# Shaping a minibinder against a Caulobacter HAD hydrolase-like protein

A helix-borne tryptophan with a proline close by on either side marks the binding site on this HAD hydrolase-like protein from an unclassified Caulobacter. The binder is a 63-residue, three-helix miniprotein. All structures and outcomes here are computed, not measured.

Target sequence: MTYKLVIFDFDGTLADSFPWFLSVMNQVAEECGLRTIADHELEELRHMSARQIIKRQRVAPWKLPRAAMRLHELMAADAEQIRPFPGVADLLDQLSDAGLRIALVTSNSEANARLILGEAACTRIEHFDCGASVFGKAPKFRKTMKRLGATPAQTLCVGDELRDLDAARKARAAFGAVGWGYTHPDALQAGKPTHYFPTMDDLGQLLLAAPESRRAQG

Starting binder: EWFDFDNEKDLEDLLDDLEYFAKYFNNDEFKEFIKAIKKSGSKDKKKLLKDFLIWIIENVILN

Predicted structure:
Amino acid sequence: MTYKLVIFDFDGTLADSFPWFLSVMNQVAEECGLRTIADHELEELRHMSARQIIKRQRVAPWKLPRAAMRLHELMAADAEQIRPFPGVADLLDQLSDAGLRIALVTSNSEANARLILGEAACTRIEHFDCGASVFGKAPKFRKTMKRLGATPAQTLCVGDELRDLDAARKARAAFGAVGWGYTHPDALQAGKPTHYFPTMDDLGQLLLAAPESRRAQG
Amino acid sequence: EWFDFDNEKDLEDLLDDLEYFAKYFNNDEFKEFIKAIKKSGSKDKKKLLKDFLIWIIENVILN
């Protein structure tokens, strides 16, 4: 077994929250006086950083706190509409049964994460570090590794965005980019993650492959 | 640049909105960070505000 600890992101990785975001993003933009996004623009935006999106959309940045609070209100009201990606519960069971330690590090709230995942899946997650931090995820990855007794070489951080990749690198852990989330697969692969997983089955196959000798190759 | 603080009232209004934002999320890191911004010199204020607003897009809006 190459890794002993897997640290998951939530939105776009375990939770299929992007369809919900698409369903409300223009409503929030209109309410806050921000530019809306046409359907044909979305694919291009999925390749972009936050700085690029601000410039392209000519965002009035003083309107962002209200928009963020409004999105949070809507997610809290609509959380029951957000589902885990198919196969998440089974994957978490399989990883835990194989002896891997599982943590969740997310900017989302622990309440939302638990509601969306359901109690059974949550029993497999040993550590939750939820809520946004101005210092990013790297300190949270380091804290998680220390708490769960894993070195960076034994740890895989799994996420759907390049900022997660950057945080894993700062923590010196490997990063598995998932191709089913928010960031466009081309942009993810251009970031040169340690692993790229087109599907959840690919992720499971890597993590559940058992030979201890894989660690020496890694 | 992409954000102009020529009007001190607009800057104060933004900082008030950010204090409400921090309270809304009940987040001690946000509260301390906004406190630090308010105590900063004018040049540092603009930089810290810009960074925080970009952070909001990445972590709260785009999630």

Each mutant is built on the baseline, the best design so far, and compared with it. Replacements are always in the binder.

## Val60His

Val60His makes the modelled interaction far weaker. In helix 3, valine rests against the target's Ala68, whereas the mutant cannot be placed reliably. A polar imidazole may be poorly suited to that nonpolar spot.

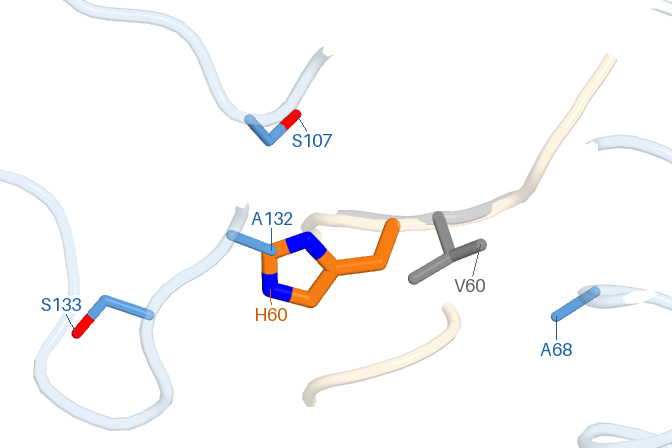
Val60His overlaid on the baseline pose near target Ala68 and Ala132, with the old side chain gray, the new one orange and target residues blue. The close-ups each come from a single predicted structure, whose polar contacts are dashed; the text goes by what most predictions agree on, which may be fewer bonds.

## Phe21Tyr

With Phe21Tyr, predicted affinity decreases sharply. This helix 1 ring lies on the target's Pro65 and Met69, and adding a hydroxyl leaves no trustworthy binding mode. Possibly the hydroxyl would be buried without a partner.

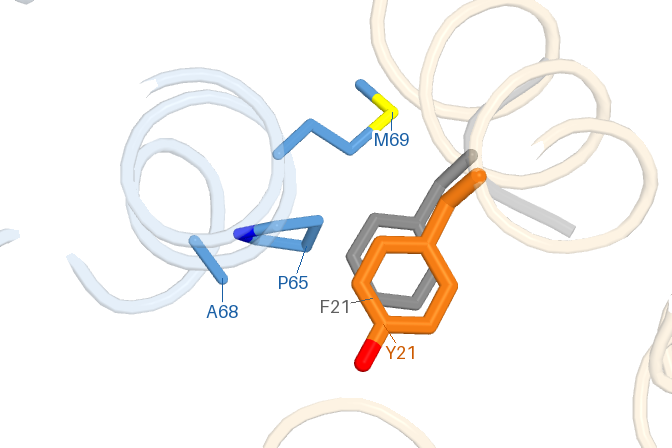
Phe21Tyr beside target Pro65, Ala68 and Met69.

## Phe25Asn and Trp55Ser

The modelled interface deteriorates badly with Phe25Asn and Trp55Ser. Phe25 in helix 1 covers the target's Met69 and His72, and Trp55 in helix 3 covers its Ala132–Val134 loop. With both rings gone, the binder's placement is uncertain. Lost hydrophobic surface is a likely cause, but neither replacement is isolated.

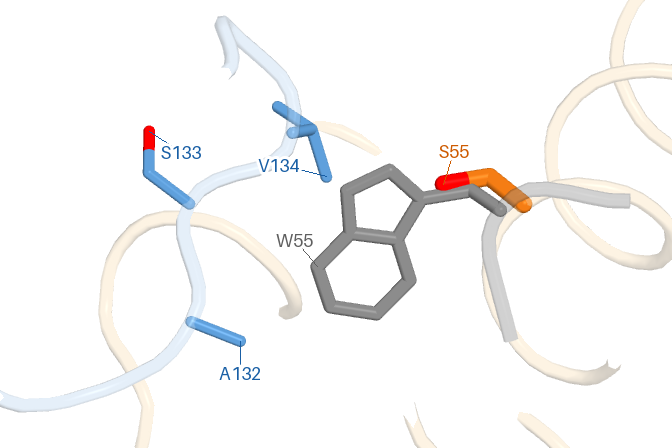
Trp55Ser overlaid on the baseline pose by target Ala132, Ser133 and Val134.

## Ile57Val, Glu58Met and Ile61Lys

Together, Ile57Val, Glu58Met and Ile61Lys are far inferior by the score, and no dependable complex emerges. In the baseline, these helix 3 residues contact the target's Ala50, and Ile61 sits against target Phe21, Ala68 and Leu71 while Ile57 also reaches Ile54 and Leu64. A charged lysine in such greasy surroundings is a plausible, unproven culprit.

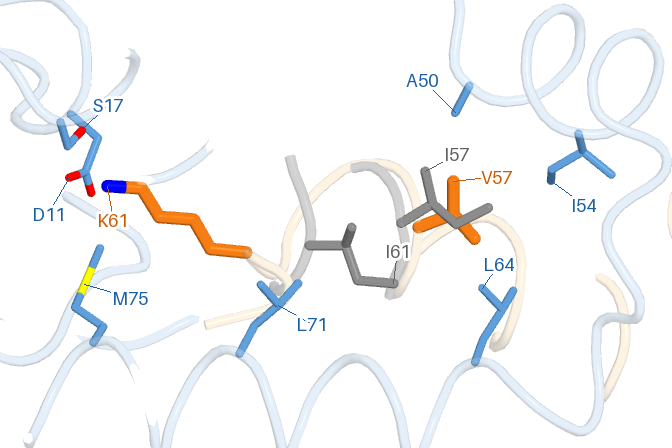
Ile61Lys and Ile57Val overlaid on the baseline pose near target Ala50, Ile54, Leu64 and Leu71.

## Asn63Pro

Predicted affinity increases with Asn63Pro, which enters the baseline. The C-terminal asparagine hydrogen-bonds to the target's Asp11, Ser107 and Arg163. Proline gives these bonds up and leans on target Phe21. Hydrogen bonds must repay the cost of shedding water, so a rigid nonpolar ring may be the better bargain.

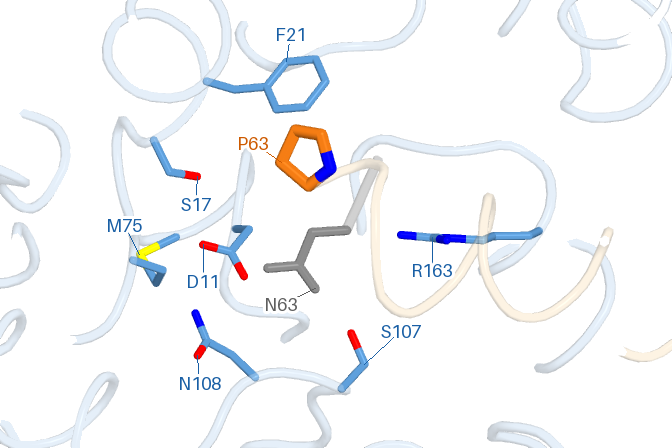
Asn63Pro among target Asp11, Phe21, Ser107 and Arg163.

## Leu53Phe

Leu53Phe weakens the modelled interaction. In helix 3, leucine touches the target's Pro61 and Leu64, and phenylalanine adds Trp62 and Pro65. However, binder Phe52 loses target Val134, so the larger ring may disturb neighbouring packing. Leucine stays.

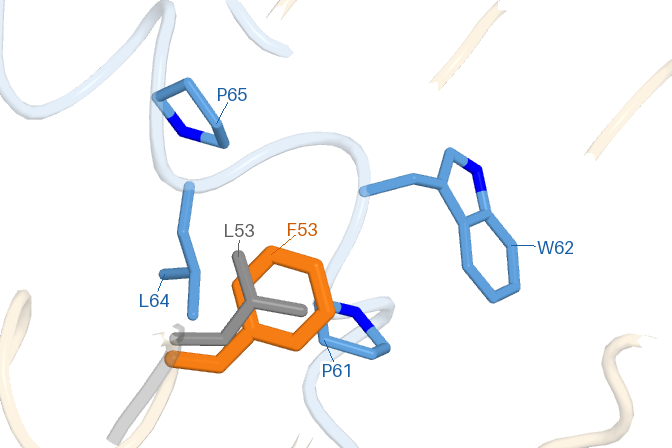
Leu53Phe against target Pro61, Trp62, Leu64 and Pro65.

## Phe52Met

A large decrease in predicted affinity follows Phe52Met. The helix 3 phenylalanine meets the target's Val134, but methionine finds no lasting contact. Binder Phe30 also loses target Ala132, suggesting that the ring helps organize the surface facing this loop.

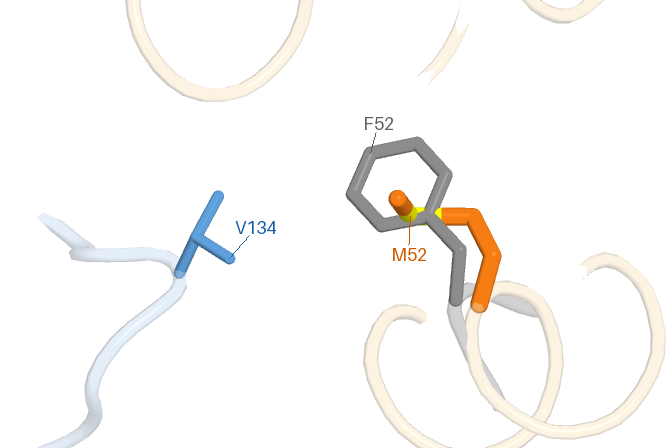
Phe52Met near target Val134.

## Trp2Leu and Trp55Phe

The modelled interface improves with Trp2Leu and Trp55Phe, and both are kept. Near the N-terminus, Trp2 touches the target's Ile54 and Pro61 and hydrogen-bonds to its Val59 backbone, while leucine moves to target Lys55. Phe55 still covers target Ala132–Val134, without tryptophan's hydrogen bond to the Ser133 backbone. That bond appears dispensable, though the gain cannot be assigned to either replacement.

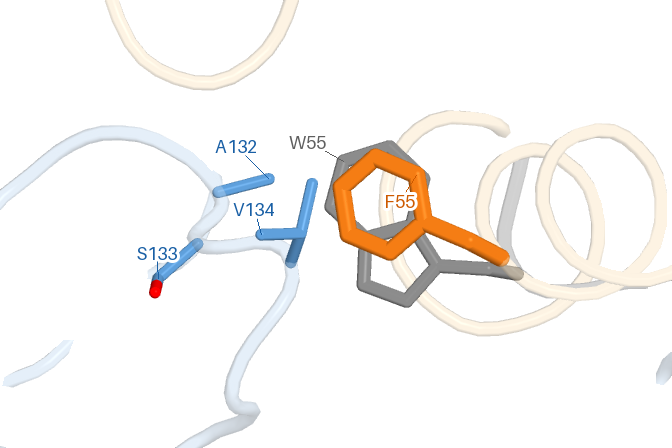
Trp55Phe on target Ala132, Ser133 and Val134.

## Pro63Gln

Pro63Gln leaves predicted affinity about level. Proline, here touching the target's Tyr182, gives way to a glutamine that hydrogen-bonds to target Asn108. The terminus seems able to trade one contact for another. The baseline keeps proline.

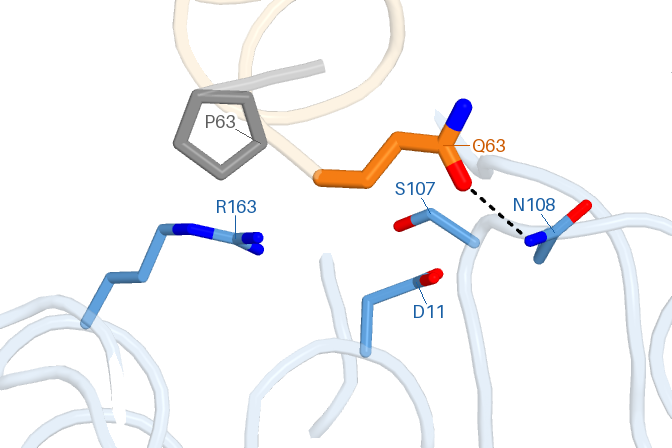
Pro63Gln near target Ser107 and Asn108, with the baseline overlaid on the mutant's pose.

## Ile57Val

On its own, Ile57Val strengthens the modelled interaction and is adopted. Valine retains the target's Ala50, Ile54 and Leu64, dropping only Arg51, while binder Leu2, Phe3 and Leu14 gain contacts. One fewer carbon may let the binder settle better. This also points to Glu58Met or Ile61Lys as the trouble in the earlier triple mutant.

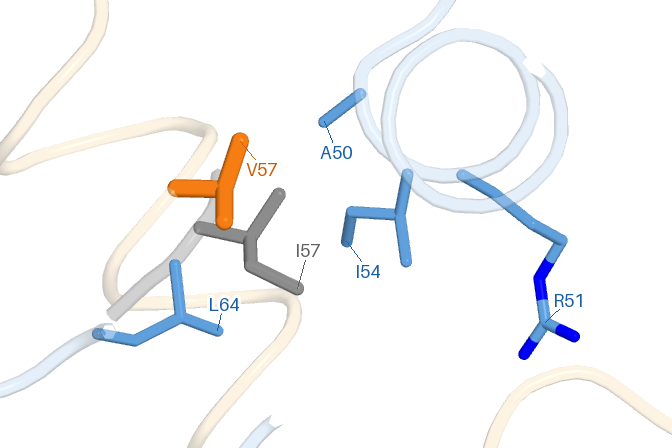
Ile57Val among target Ala50, Arg51, Ile54 and Leu64.

## Phe3Asn and Ile56Met

Phe3Asn with Ile56Met is much inferior by the score. In the N-terminal loop, Phe3 covers the target's Ile54 and Pro61, which asparagine fails to hold. In helix 3, Ile56 only grazes the target, whereas methionine reaches its Leu64 and Pro65. Losing the ring may outweigh that gain, but methionine could also be at fault.

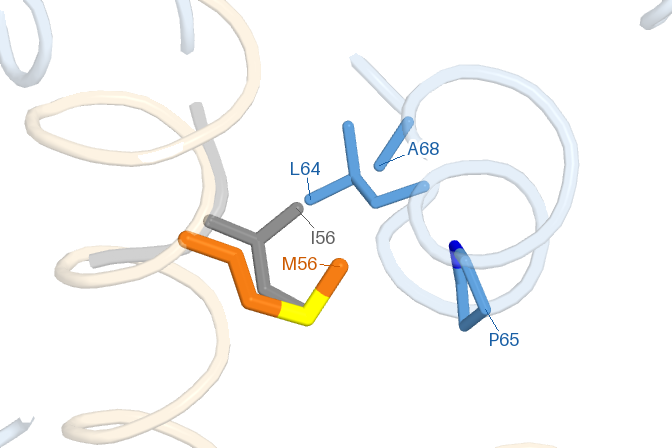
Ile56Met beside target Leu64, Pro65 and Ala68.

## Glu29Asp

Glu29Asp makes little difference to the modelled interface. The shorter helix 2 acid keeps a hydrogen bond to the target's Ser133 and contact with Phe135, but loses the bond to its Val134 backbone. Binder Phe33 regains target Val134, perhaps compensating. Glutamate remains.

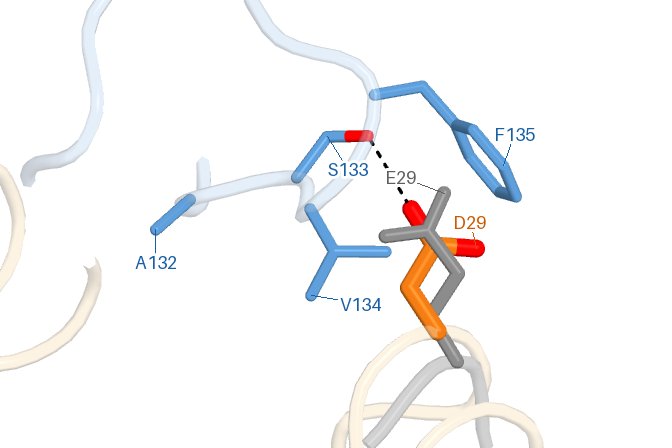
Glu29Asp along target Ala132, Ser133, Val134 and Phe135.

## Phe52Ser and Val57Phe

Predicted affinity decreases with Phe52Ser and Val57Phe, so neither is kept. Serine, like methionine before it, loses the target's Val134. Phe57 adds target Ile53 to valine's contacts, but binder Phe5 and Leu14 lose target Pro61. Either the missing ring at 52 or extra bulk at 57 could be responsible.

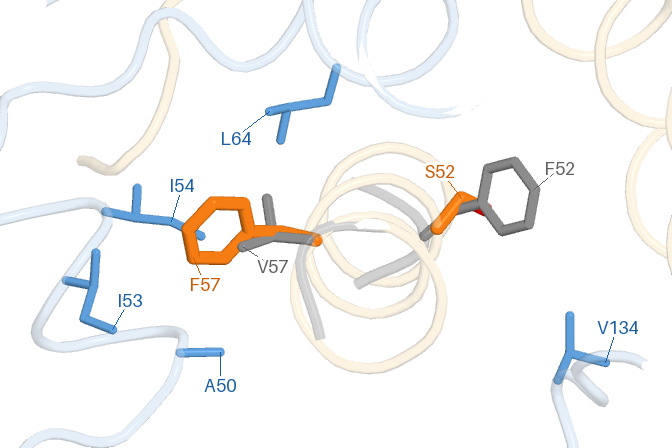
Val57Phe and Phe52Ser with target Ala50, Ile53, Ile54, Leu64 and Val134.

## Tyr24Asn, Phe25Tyr and Asp44Glu

Combining Tyr24Asn, Phe25Tyr and Asp44Glu gives a modelled interaction of similar strength, and the baseline stands. In helix 1, Tyr24 hydrogen-bonds to the target's His72 and Met69 backbone, while asparagine simply touches Met69. Tyr25 keeps target His72 but loses Met69. Position 44, in helix 3, makes no sustained contact with either acid. Tyr24's hydrogen bonds look expendable.

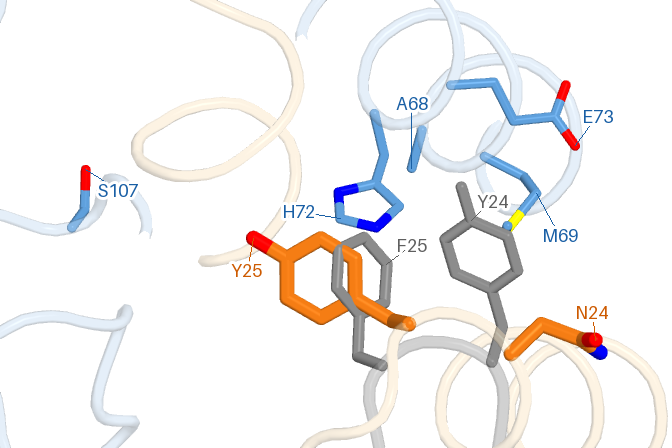
Tyr24Asn and Phe25Tyr by target Met69 and His72.

## Glu58Asp and Pro63Leu

The modelled interface deteriorates with Glu58Asp and Pro63Leu, and both are dropped. Glu58 lies against the target's Ala50 and Arg163, while aspartate forms a salt bridge with its Arg51 and a backbone hydrogen bond to Arg163. Leu63 keeps target Asp11 but trades target Phe21 for Trp20 and Met75. These reasonable-looking contacts do not explain the decline.

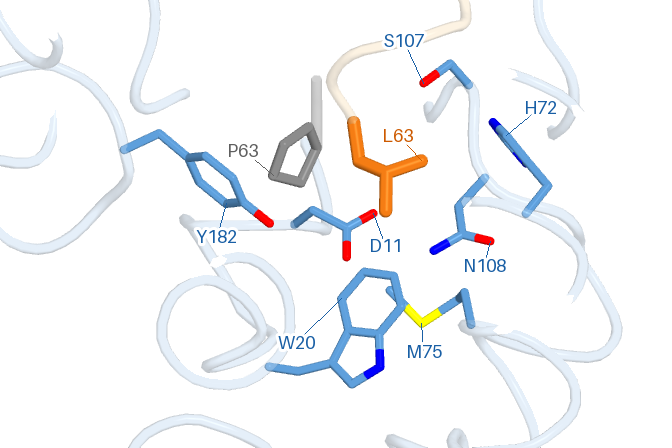
Pro63Leu near target Asp11, Trp20 and Met75.

## Asp17Arg, Tyr24Asn and Val60Tyr

Asp17Arg, Tyr24Asn and Val60Tyr give a mutant that is superior by the score, and all are kept. In helix 1, Asp17 hardly reaches the target's Trp62 and Pro65, whereas the longer arginine lies against both. Asn24 again touches only target Met69. Tyr60 keeps target Ala68 and adds Ala132, so size alone is unlikely to explain histidine's poor result there. Added packing may drive the gain, but no replacement is isolated.

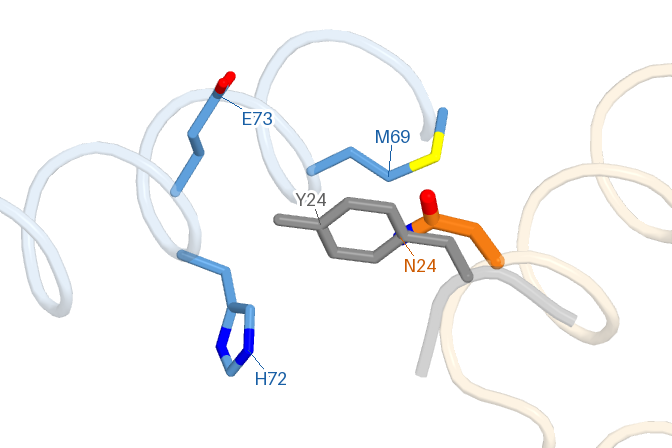
Tyr24Asn beside target Met69, His72 and Glu73.

## What this target wants

That last mutant is the best design overall, far superior to the start by the score and with a confidently predicted interface. It carries Trp2Leu, Asp17Arg, Tyr24Asn, Trp55Phe, Ile57Val, Val60Tyr and Asn63Pro.

Final binder: ELFDFDNEKDLEDLLDRLEYFAKNFNNDEFKEFIKAIKKSGSKDKKKLLKDFLIFIVENYILP

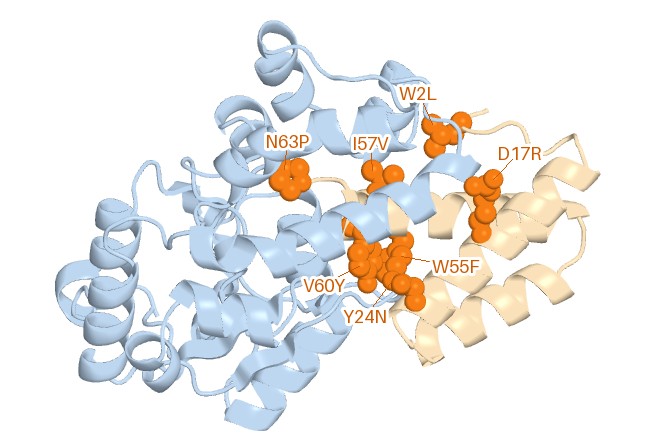
The whole final complex, with the target pale blue, the binder pale orange and side chains that differ from the start as orange spheres.

The predictions favor well-fitted nonpolar packing on three patches. On the target's Pro61–His72 stretch, they favor phenylalanine at binder position 21 and leucine at 53, supported by a ring at 25 and isoleucine at 61. Around target Ala50 and Ile54, they favor a compact valine at binder position 57, with Phe3 retained. At the target's Ala132–Phe135 loop, they favor phenylalanines at binder positions 52 and 55, with either acid at 29 to hydrogen-bond to target Ser133.

Proline or glutamine suits the binder's C-terminus. Leu2, Arg17 and Tyr60 are favored only as parts of combinations, and position 24 tolerates a smaller side chain.

The predictions argue against tyrosine at binder position 21, methionine at 52, phenylalanine at 53 and histidine at 60. Less certainly, they discourage a charge at 61 and swapping interface rings for small polar residues. Extra hydrogen bonds or salt bridges are no guarantee of higher predicted affinity.